# Shaping a minibinder against a GNAT family acetyltransferase

Our target was a GNAT family N-acetyltransferase from Mammaliicoccus, possibly a single domain of it: MIEFKQIRDESTLYEISQMAAAYFKREDQSTKVAESLEFEAIKRSLAYEESVVFGALDNQKCIGFIWAKFDNKDNEVKVYNLFVSESYRNNKIAAKLKKKLETWAIDKGASSIVSTVHAQNKSMLHINESMGYETEKYIMRKHLF

We began with this 87-residue minibinder: GKLSKDAQELLPLLTSRAIDFVKENNGDEVDFDELDKVEQKALELQEKNKGDLDKFLDEIKKDISDVKNKDELIKMFDSIADTVRRV

Backbone model:
């Protein structure tokens, strides 16, 4: 049974940081440095800005998360990270995490939620479209070497 | 003791991120140019005292002793040091 809840405890936040580091790390960066950077960023965010982390837990083990902040200036929620462990990947886990975030965003009075999706992540694009997201812009790169 | 290789790599990264966070969350209450100077001095002292966290902390705390937000910056550097020591 997968439980979806807001995460506030350091143990689960560190687990989330390890997942984020393993997935998003730079190839030239040590694992410990990457994990520490993610952990500090999440803890600072939760302590000093209006932000939230929702986790998906399978028997108390975190297998996915969404981390976002409310930007009062723009009246919008900005997603920092969304990740679901590879062995648990289906539209239901990511969609349920995004639904928890929607409820939180509505309670904050946000007018929109903003999320960045890699162009090659077709499954996440489909999830976002089915949940009412619209594409706003493209980031395009030309390699000179 | 000296910091591990990972801790030495982490220290300047956490310093820059912490300064950026202070700028973003304190807005008009802090002097951005002053924070830029603090960041640059901290990075210089970290390189000068590579691996010697206590010496870096002693020197940066003296260097910022007359900075407007001294107490907040000291708390920030102490927090970074606690994180780095665990690595």
């Amino acid at each position: 049974m997968i439980e979806f809840k807001q995460i506030r405890d350091e143990s689960t936040l560190y687990e989330i940081s390890q997942m984020a580091a393993a997935y998003f790390k730079r190839e030239d960066q040590s694992t410990k440095v990457a994990e520490s950077l993610e952990f500090e960023a999440i803890k600072r965010s939760l302590a000093y800005e209006e932000s939230v982390v929702f986790g998906a837990l399978d028997n108390q083990k975190c297998i996915g998360f969404i981390w976002a902040k409310f930007d009062n200036k723009d009246n919008e929620v900005k997603v920092y990270n969304l990740f679901v462990s590879e062995s648990y990947r289906n539209n239901k886990i990511a969609a349920k995490l995004k639904k928890k975030l929607e409820t939180w965003a509505i309670d904050k009075g946000a007018s929109s939620i903003v999320s960045t999706v890699h162009a090659q992540n077709k499954s996440m694009l489909h999830i976002n479209e089915s949940m009412g997201y619209e594409t706003e812009k493209y980031i395009m790169r030309k390699h000179l070497f | 003791g000296k910091l591990s290789k990972d801790a030495q790599e982490l220290l300047p990264l956490l310093t820059s991120r912490a300064i950026d966070f202070v700028k973003e969350n304190n807005g008009d209450e802090v002097d951005f140019d002053e924070l830029d100077k603090v960041e640059q001095k901290a990075l210089e002292l970290q390189e000068k005292n590579k691996g010697d966290l206590d010496k870096f902390l002693d020197e940066i705390k003296k260097d910022i002793s007359d900075v407007k937000n001294k107490d907040e910056l000291i708390k920030m550097f102490d927090s970074i040091a606690d994180t780095v020591r665990r690595v």

The site was a mostly helical stretch of the target, from Ser30 to Glu49. It offered greasy surfaces at Val33, Leu37, Phe39 and Tyr48, among charged residues such as Lys32, Glu40, Lys43 and Arg44.

Every structure here, and every judgment about binding, came from computation rather than measurement. Each mutant was built on the current lead and compared with it. At first that was the starting design, which the model could not place confidently on the target.

## 1. Ala18→Gly

We started in the binder's first helix, where Ala18, like every other residue, had no dependable contacts. According to the structural model, Ala18→Gly decreased binding. The placement stayed uncertain, though glycine's flexibility may have weakened the helix.

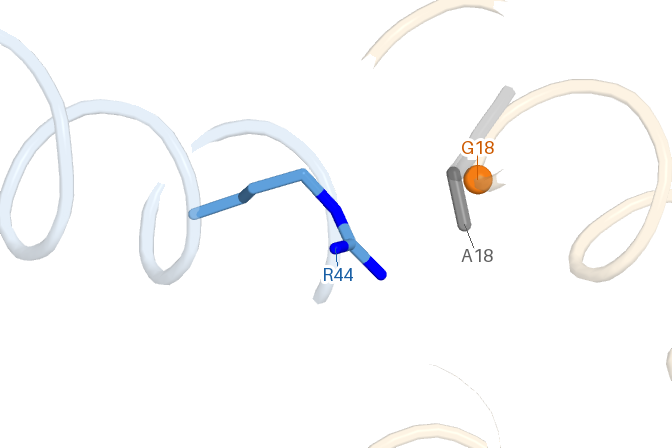
Ala18→Gly near target Arg44, with the old side chain in gray, the new one in orange and target residues in blue. Dashes in these pictures mark polar contacts in a single prediction; the discussion ignores those that don't recur across predictions.

## 2. Leu14→Phe

Binder Leu14, one turn earlier, had no known partner either. In summary, Leu14→Phe was a predicted setback. No reliable arrangement emerged, so we could only suspect that the ring was too bulky.

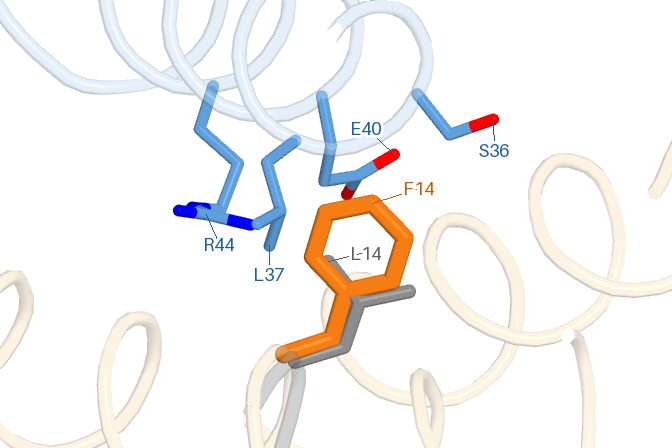
Leu14→Phe with target Ser36, Leu37, Glu40 and Arg44.

## 3. Arg86→Gln

This change removed a positive charge from the end of the binder's fourth helix, again with no contacts to go on. Arg86→Gln was predicted to make the design bind much as before. Its position remained unresolved, and we kept the starting design.

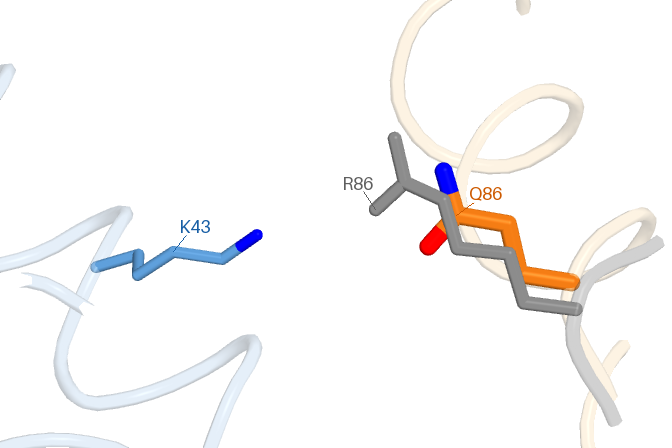
Arg86→Gln near target Lys43.

## 4. Leu13→Phe

Back in the first helix, binder Leu13 had no established partner. Given Leu13→Phe, the model expected diminished binding. The mutant also lacked a trustworthy placement, so contacts could not tell us why.

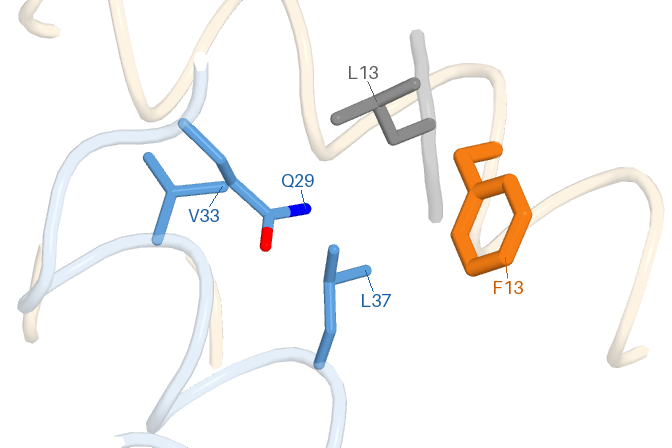
Leu13→Phe with target Gln29, Val33 and Leu37.

## 5. Glu72→Met

Binder Glu72 was an acidic residue in the fourth helix, its partners likewise unknown. When Glu72→Met was modeled, the complex was greatly stabilized, and this mutant became the current lead.

Now we had a confident arrangement, with Met72 resting against target Tyr48. Methionine is flexible and nonpolar, so it probably fitted the aromatic ring without the cost of pulling a charge out of water.

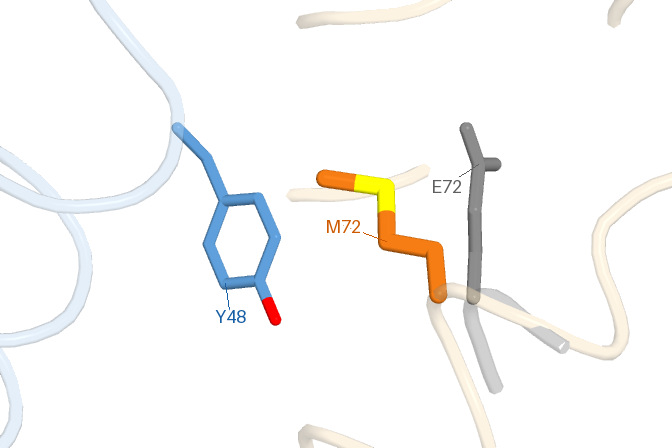
Glu72→Met beside target Tyr48, with the two designs superimposed.

## 6. Ser79→Lys

Further along that helix, binder Ser79 made a hydrogen bond to target Glu40. The computed verdict on Ser79→Lys was strongly destabilizing, and the model could no longer place the binder with confidence.

You might have expected a salt bridge with Glu40. But the spot may have suited only a short side chain, and target Lys43 could have repelled the new charge.

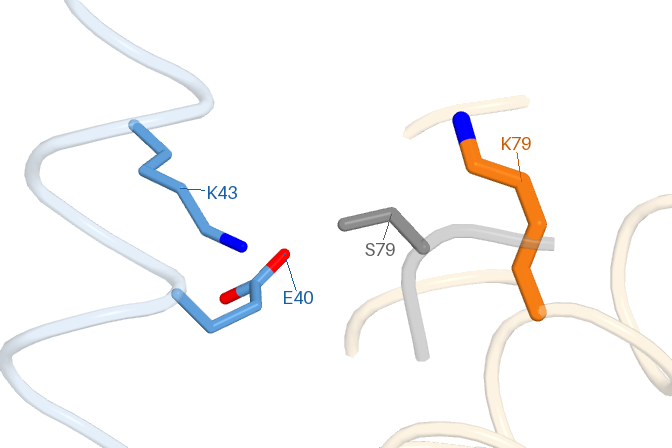
Ser79→Lys with target Glu40 and Lys43.

## 7. Arg86→Gln

This change returned on the Met72 background, where binder Arg86 sat near the positive charge of target Lys43. According to the model, it left binding essentially unaffected, so the current lead stayed.

Gln86 made no consistent contact, while binder Lys75 settled against target Tyr48. The apparent repulsion probably cost little at this exposed end.

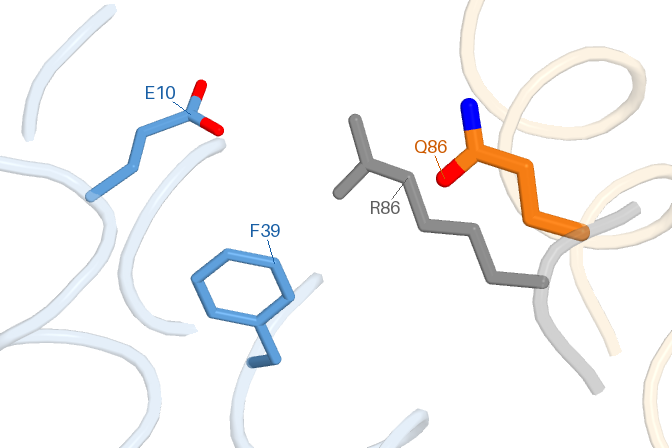
Arg86→Gln with target Glu10 and Phe39.

## 8. Asp6→Glu + Ala18→Phe + Arg86→Lys

Binder Asp6 hydrogen-bonded to target Ser30 and leaned on Val33. Ala18 grazed target Arg44, and Arg86 lay near Lys43. Together, the changes were a large predicted setback.

Glu6 kept Val33 but lost the hydrogen bond, and Lys86 remained near Lys43. Phe18 pressed against target Glu40 and Arg44, while binder Met72 and Met76 both lost Tyr48, and Met76 lost Arg44 too. The new ring may have wedged the methionines away, though we could not single out one change.

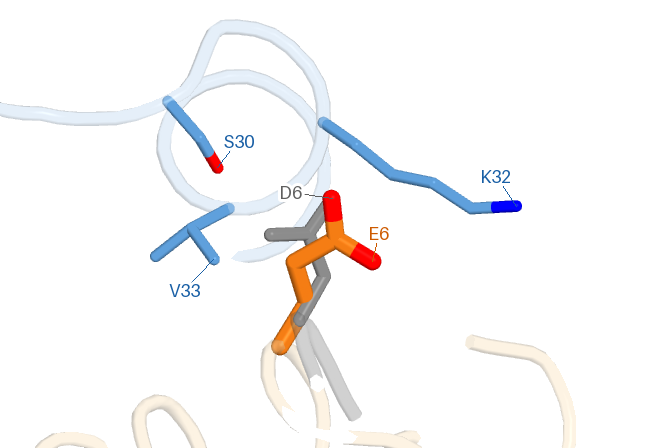
Asp6→Glu with target Ser30, Lys32 and Val33.

## 9. Asp6→Gly + Arg17→Phe + Ala18→Asn

All three changes fell in the binder's first helix. Asp6 engaged target Ser30 and Val33, Arg17 lay against Leu37, and Ala18 brushed Arg44. The trio was predicted to make the design bind far worse.

No dependable placement survived. Glycine could not supply aspartate's side-chain hydrogen bond, and both glycine and asparagine tend to weaken helices, but the individual effects were inseparable.

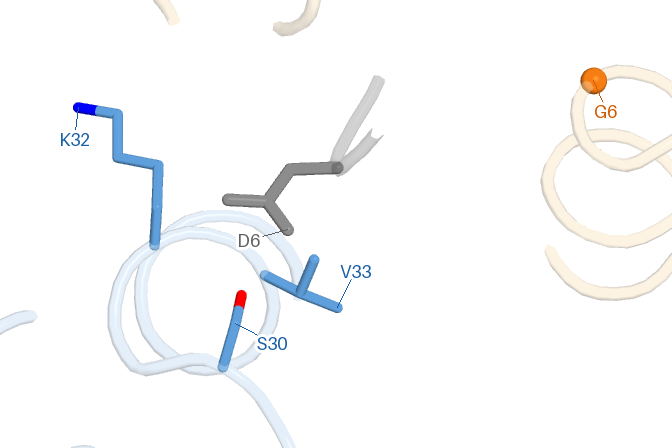
Asp6→Gly with target Ser30, Lys32 and Val33, the two designs superimposed.

## 10. Met72→Leu + Lys75→Gln + Arg86→Pro

In the binder's fourth helix, Met72 rested on target Tyr48, Lys75 just reached that ring, and Arg86 neighbored Lys43. Given these changes, the model expected sharply diminished binding.

Again the binder's position became uncertain. Branched leucine may have lacked methionine's reach, or proline may have distorted the helix end. None of the three was tested alone.

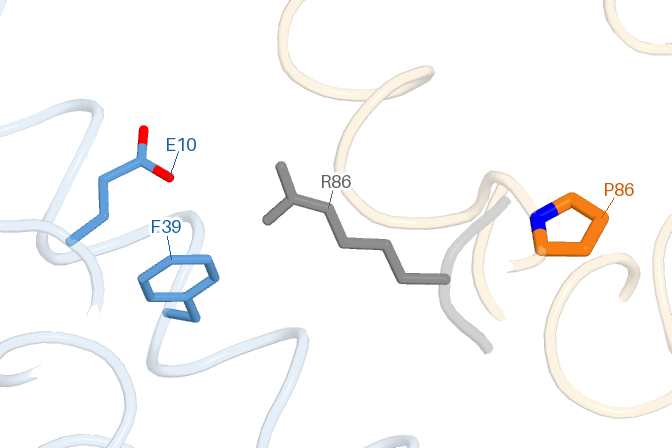
Arg86→Pro with target Glu10 and Phe39, the two designs overlaid.

## 11. Leu10→Val

Binder Leu10, in the first helix, sat against target Ser36 and Leu37. When Leu10→Val was modeled, the complex was stabilized, giving us a new current lead.

Val10 touched target Val33 and Leu37. Elsewhere, binder Asp6 reached Lys32, binder Thr83 reached Ser36, and Arg86 was no longer close to Lys43. The shorter side chain probably let both helices seat more snugly.

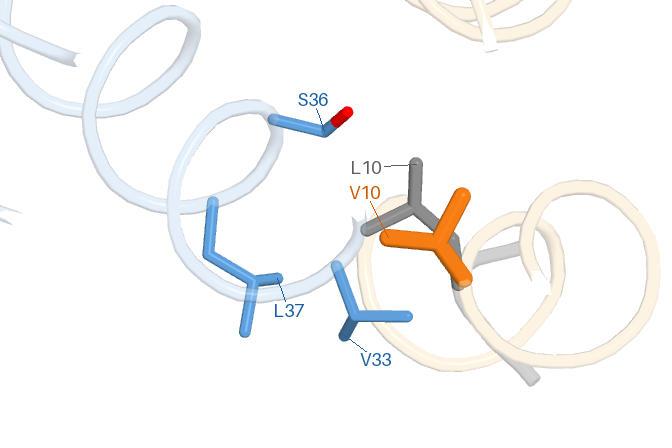
Leu10→Val with target Val33, Ser36 and Leu37.

## 12. Gly1→Ser

Gly1, in the loop at the binder's N-terminus, had no lasting contact with the target. The computed verdict on Gly1→Ser was neutral. Serine found no partner either, as suited a position away from the interface, and we kept glycine.

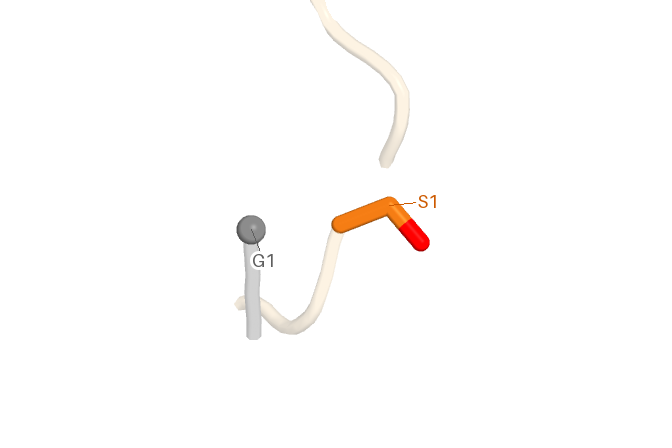
Gly1→Ser, with no target residue near enough to draw.

## 13. Arg17→Leu

Binder Arg17 lay against target Leu37. According to the structural model, Arg17→Leu decreased binding.

Leu17 only skimmed target Leu37 and Arg44. Binder Val10, Thr83 and Val87 picked up Ser36, Phe39 and Lys32 respectively, without making up the difference. Arginine's long stem probably covered Leu37 better while leaving its charged tip in water.

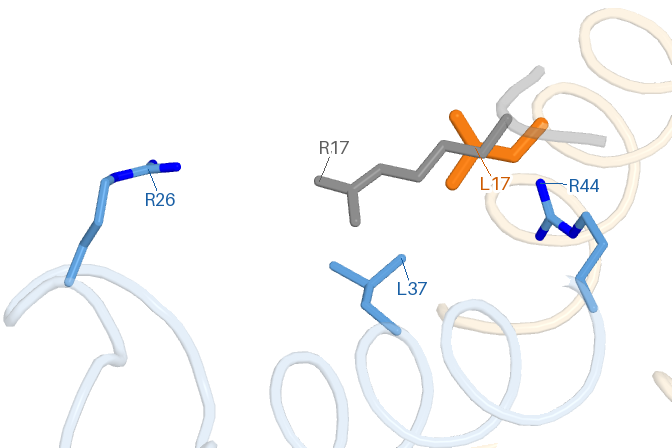
Arg17→Leu with target Arg26, Leu37 and Arg44.

## 14. Leu14→Ala + Asn25→Lys + Ile64→Val

In the binder's first helix, Leu14 pressed on target Leu37 and Glu40, and Asn25 scarcely reached Glu49. Ile64, in the third helix, had no regular target contact. This combination was a predicted improvement and became the current lead.

Lys25 now lay along target Glu49 and formed a salt bridge with it. Ala14 only brushed Leu37, and Val64 stayed clear of the interface. Binder Ile80 gained Glu40, while Val10 traded Leu37 for Ser36. The charge pair and the extra room at position 14 were both plausible contributors, but neither was isolated.

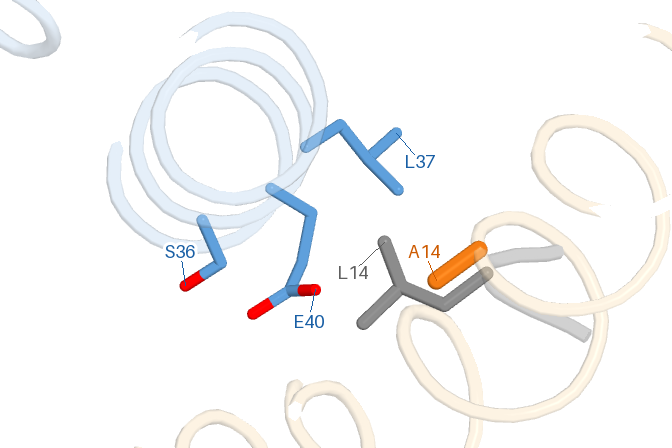
Leu14→Ala with target Ser36, Leu37 and Glu40.

## 15. Met76→Gln

Binder Met76 sat one turn from Met72 and shared target Tyr48 with it. Met76→Gln was predicted to make the design bind far worse.

Gln76 hydrogen-bonded to target Arg44 instead, and binder Arg86 gained Phe39. However, binder Ser79 lost its hydrogen bond to Lys43, and Ile80 and Thr83 no longer packed against Glu40. Giving up nonpolar contact with the ring seems to have unsettled the fourth helix.

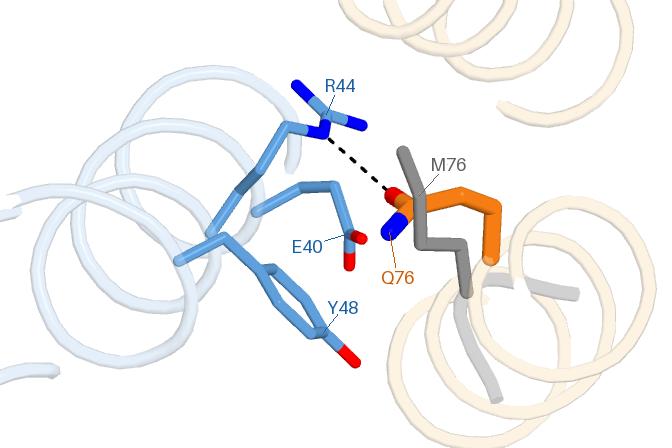
Met76→Gln with target Glu40, Arg44 and Tyr48.

## 16. Met76→Leu + Ser79→Trp + Thr83→Arg

Binder Met76 rested on target Tyr48, while Ser79 and Thr83 each hydrogen-bonded to Glu40 and Lys43. Thr83 also fitted against Ser36 and Glu40. Given these three changes, the model expected greatly diminished binding.

Leu76 had no stable contact. Trp79 spread over target Lys43, Ala47 and Tyr48. Arg83 still touched Glu40 and formed a salt bridge with target Glu10, but sat near the positive Lys43. The hydrogen bonds from positions 79 and 83 were gone, as was the one from binder Asp6 to Ser30. The bulkier residues probably disrupted a close polar fit, though Leu76 may have shared the blame.

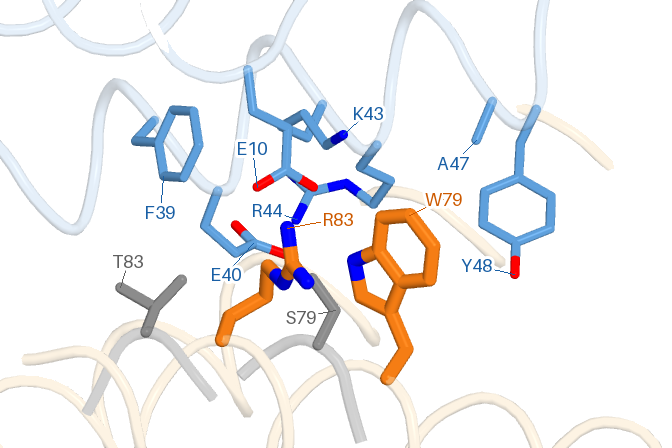
Thr83→Arg and Ser79→Trp with target Glu10, Glu40, Lys43, Ala47 and Tyr48.

## What this target wanted from a binder

The best design was mutant 14, carrying Leu10→Val + Leu14→Ala + Asn25→Lys + Ile64→Val + Glu72→Met: GKLSKDAQEVLPLATSRAIDFVKEKNGDEVDFDELDKVEQKALELQEKNKGDLDKFLDEIKKDVSDVKNKDMLIKMFDSIADTVRRV

Its interface was modeled with confidence, and its predicted binding was far better than at the start.

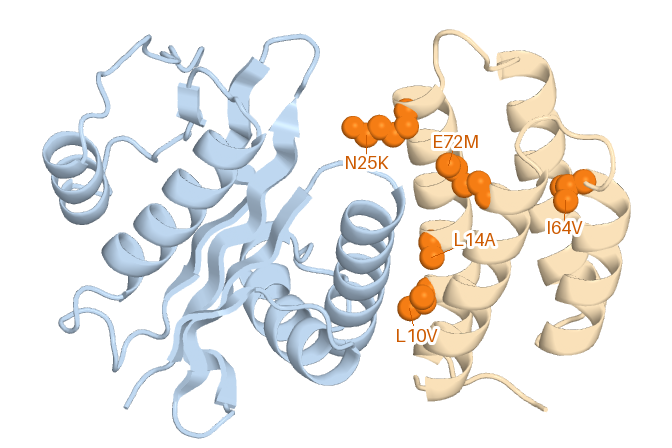
The final complex, with the target in pale blue, the binder in pale orange and the side chains changed from the start as orange spheres.

The predictions favored a binder that met the site with its first and fourth helices. Above all, they favored flexible, nonpolar methionines at binder positions 72 and 76 against target Tyr48, a ring that binder Phe21 also touched. Beside them, small hydroxyl-bearing residues, Ser79 and Thr83, suited the target's Glu40 and Lys43.

Along the binder's first helix, the model favored compact valine at 10 against target Val33 and Ser36, and long arginine at 17 over Leu37, which Leu13 also contacted. Asp6 at one end engaged target Ser30, and Lys25 at the other paired with Glu49. The evidence for those two, and for alanine at 14, came only from combined changes.

The predictions argued against phenylalanine at binder positions 13 and 14, replacing Ala18, large residues at 79, and polar side chains at 72 or 76. Serine at 1 and glutamine at 86 made little difference. In these models, a new hydrogen bond or salt bridge did not pay when it came at the expense of the fit around Tyr48, Glu40 and Lys43.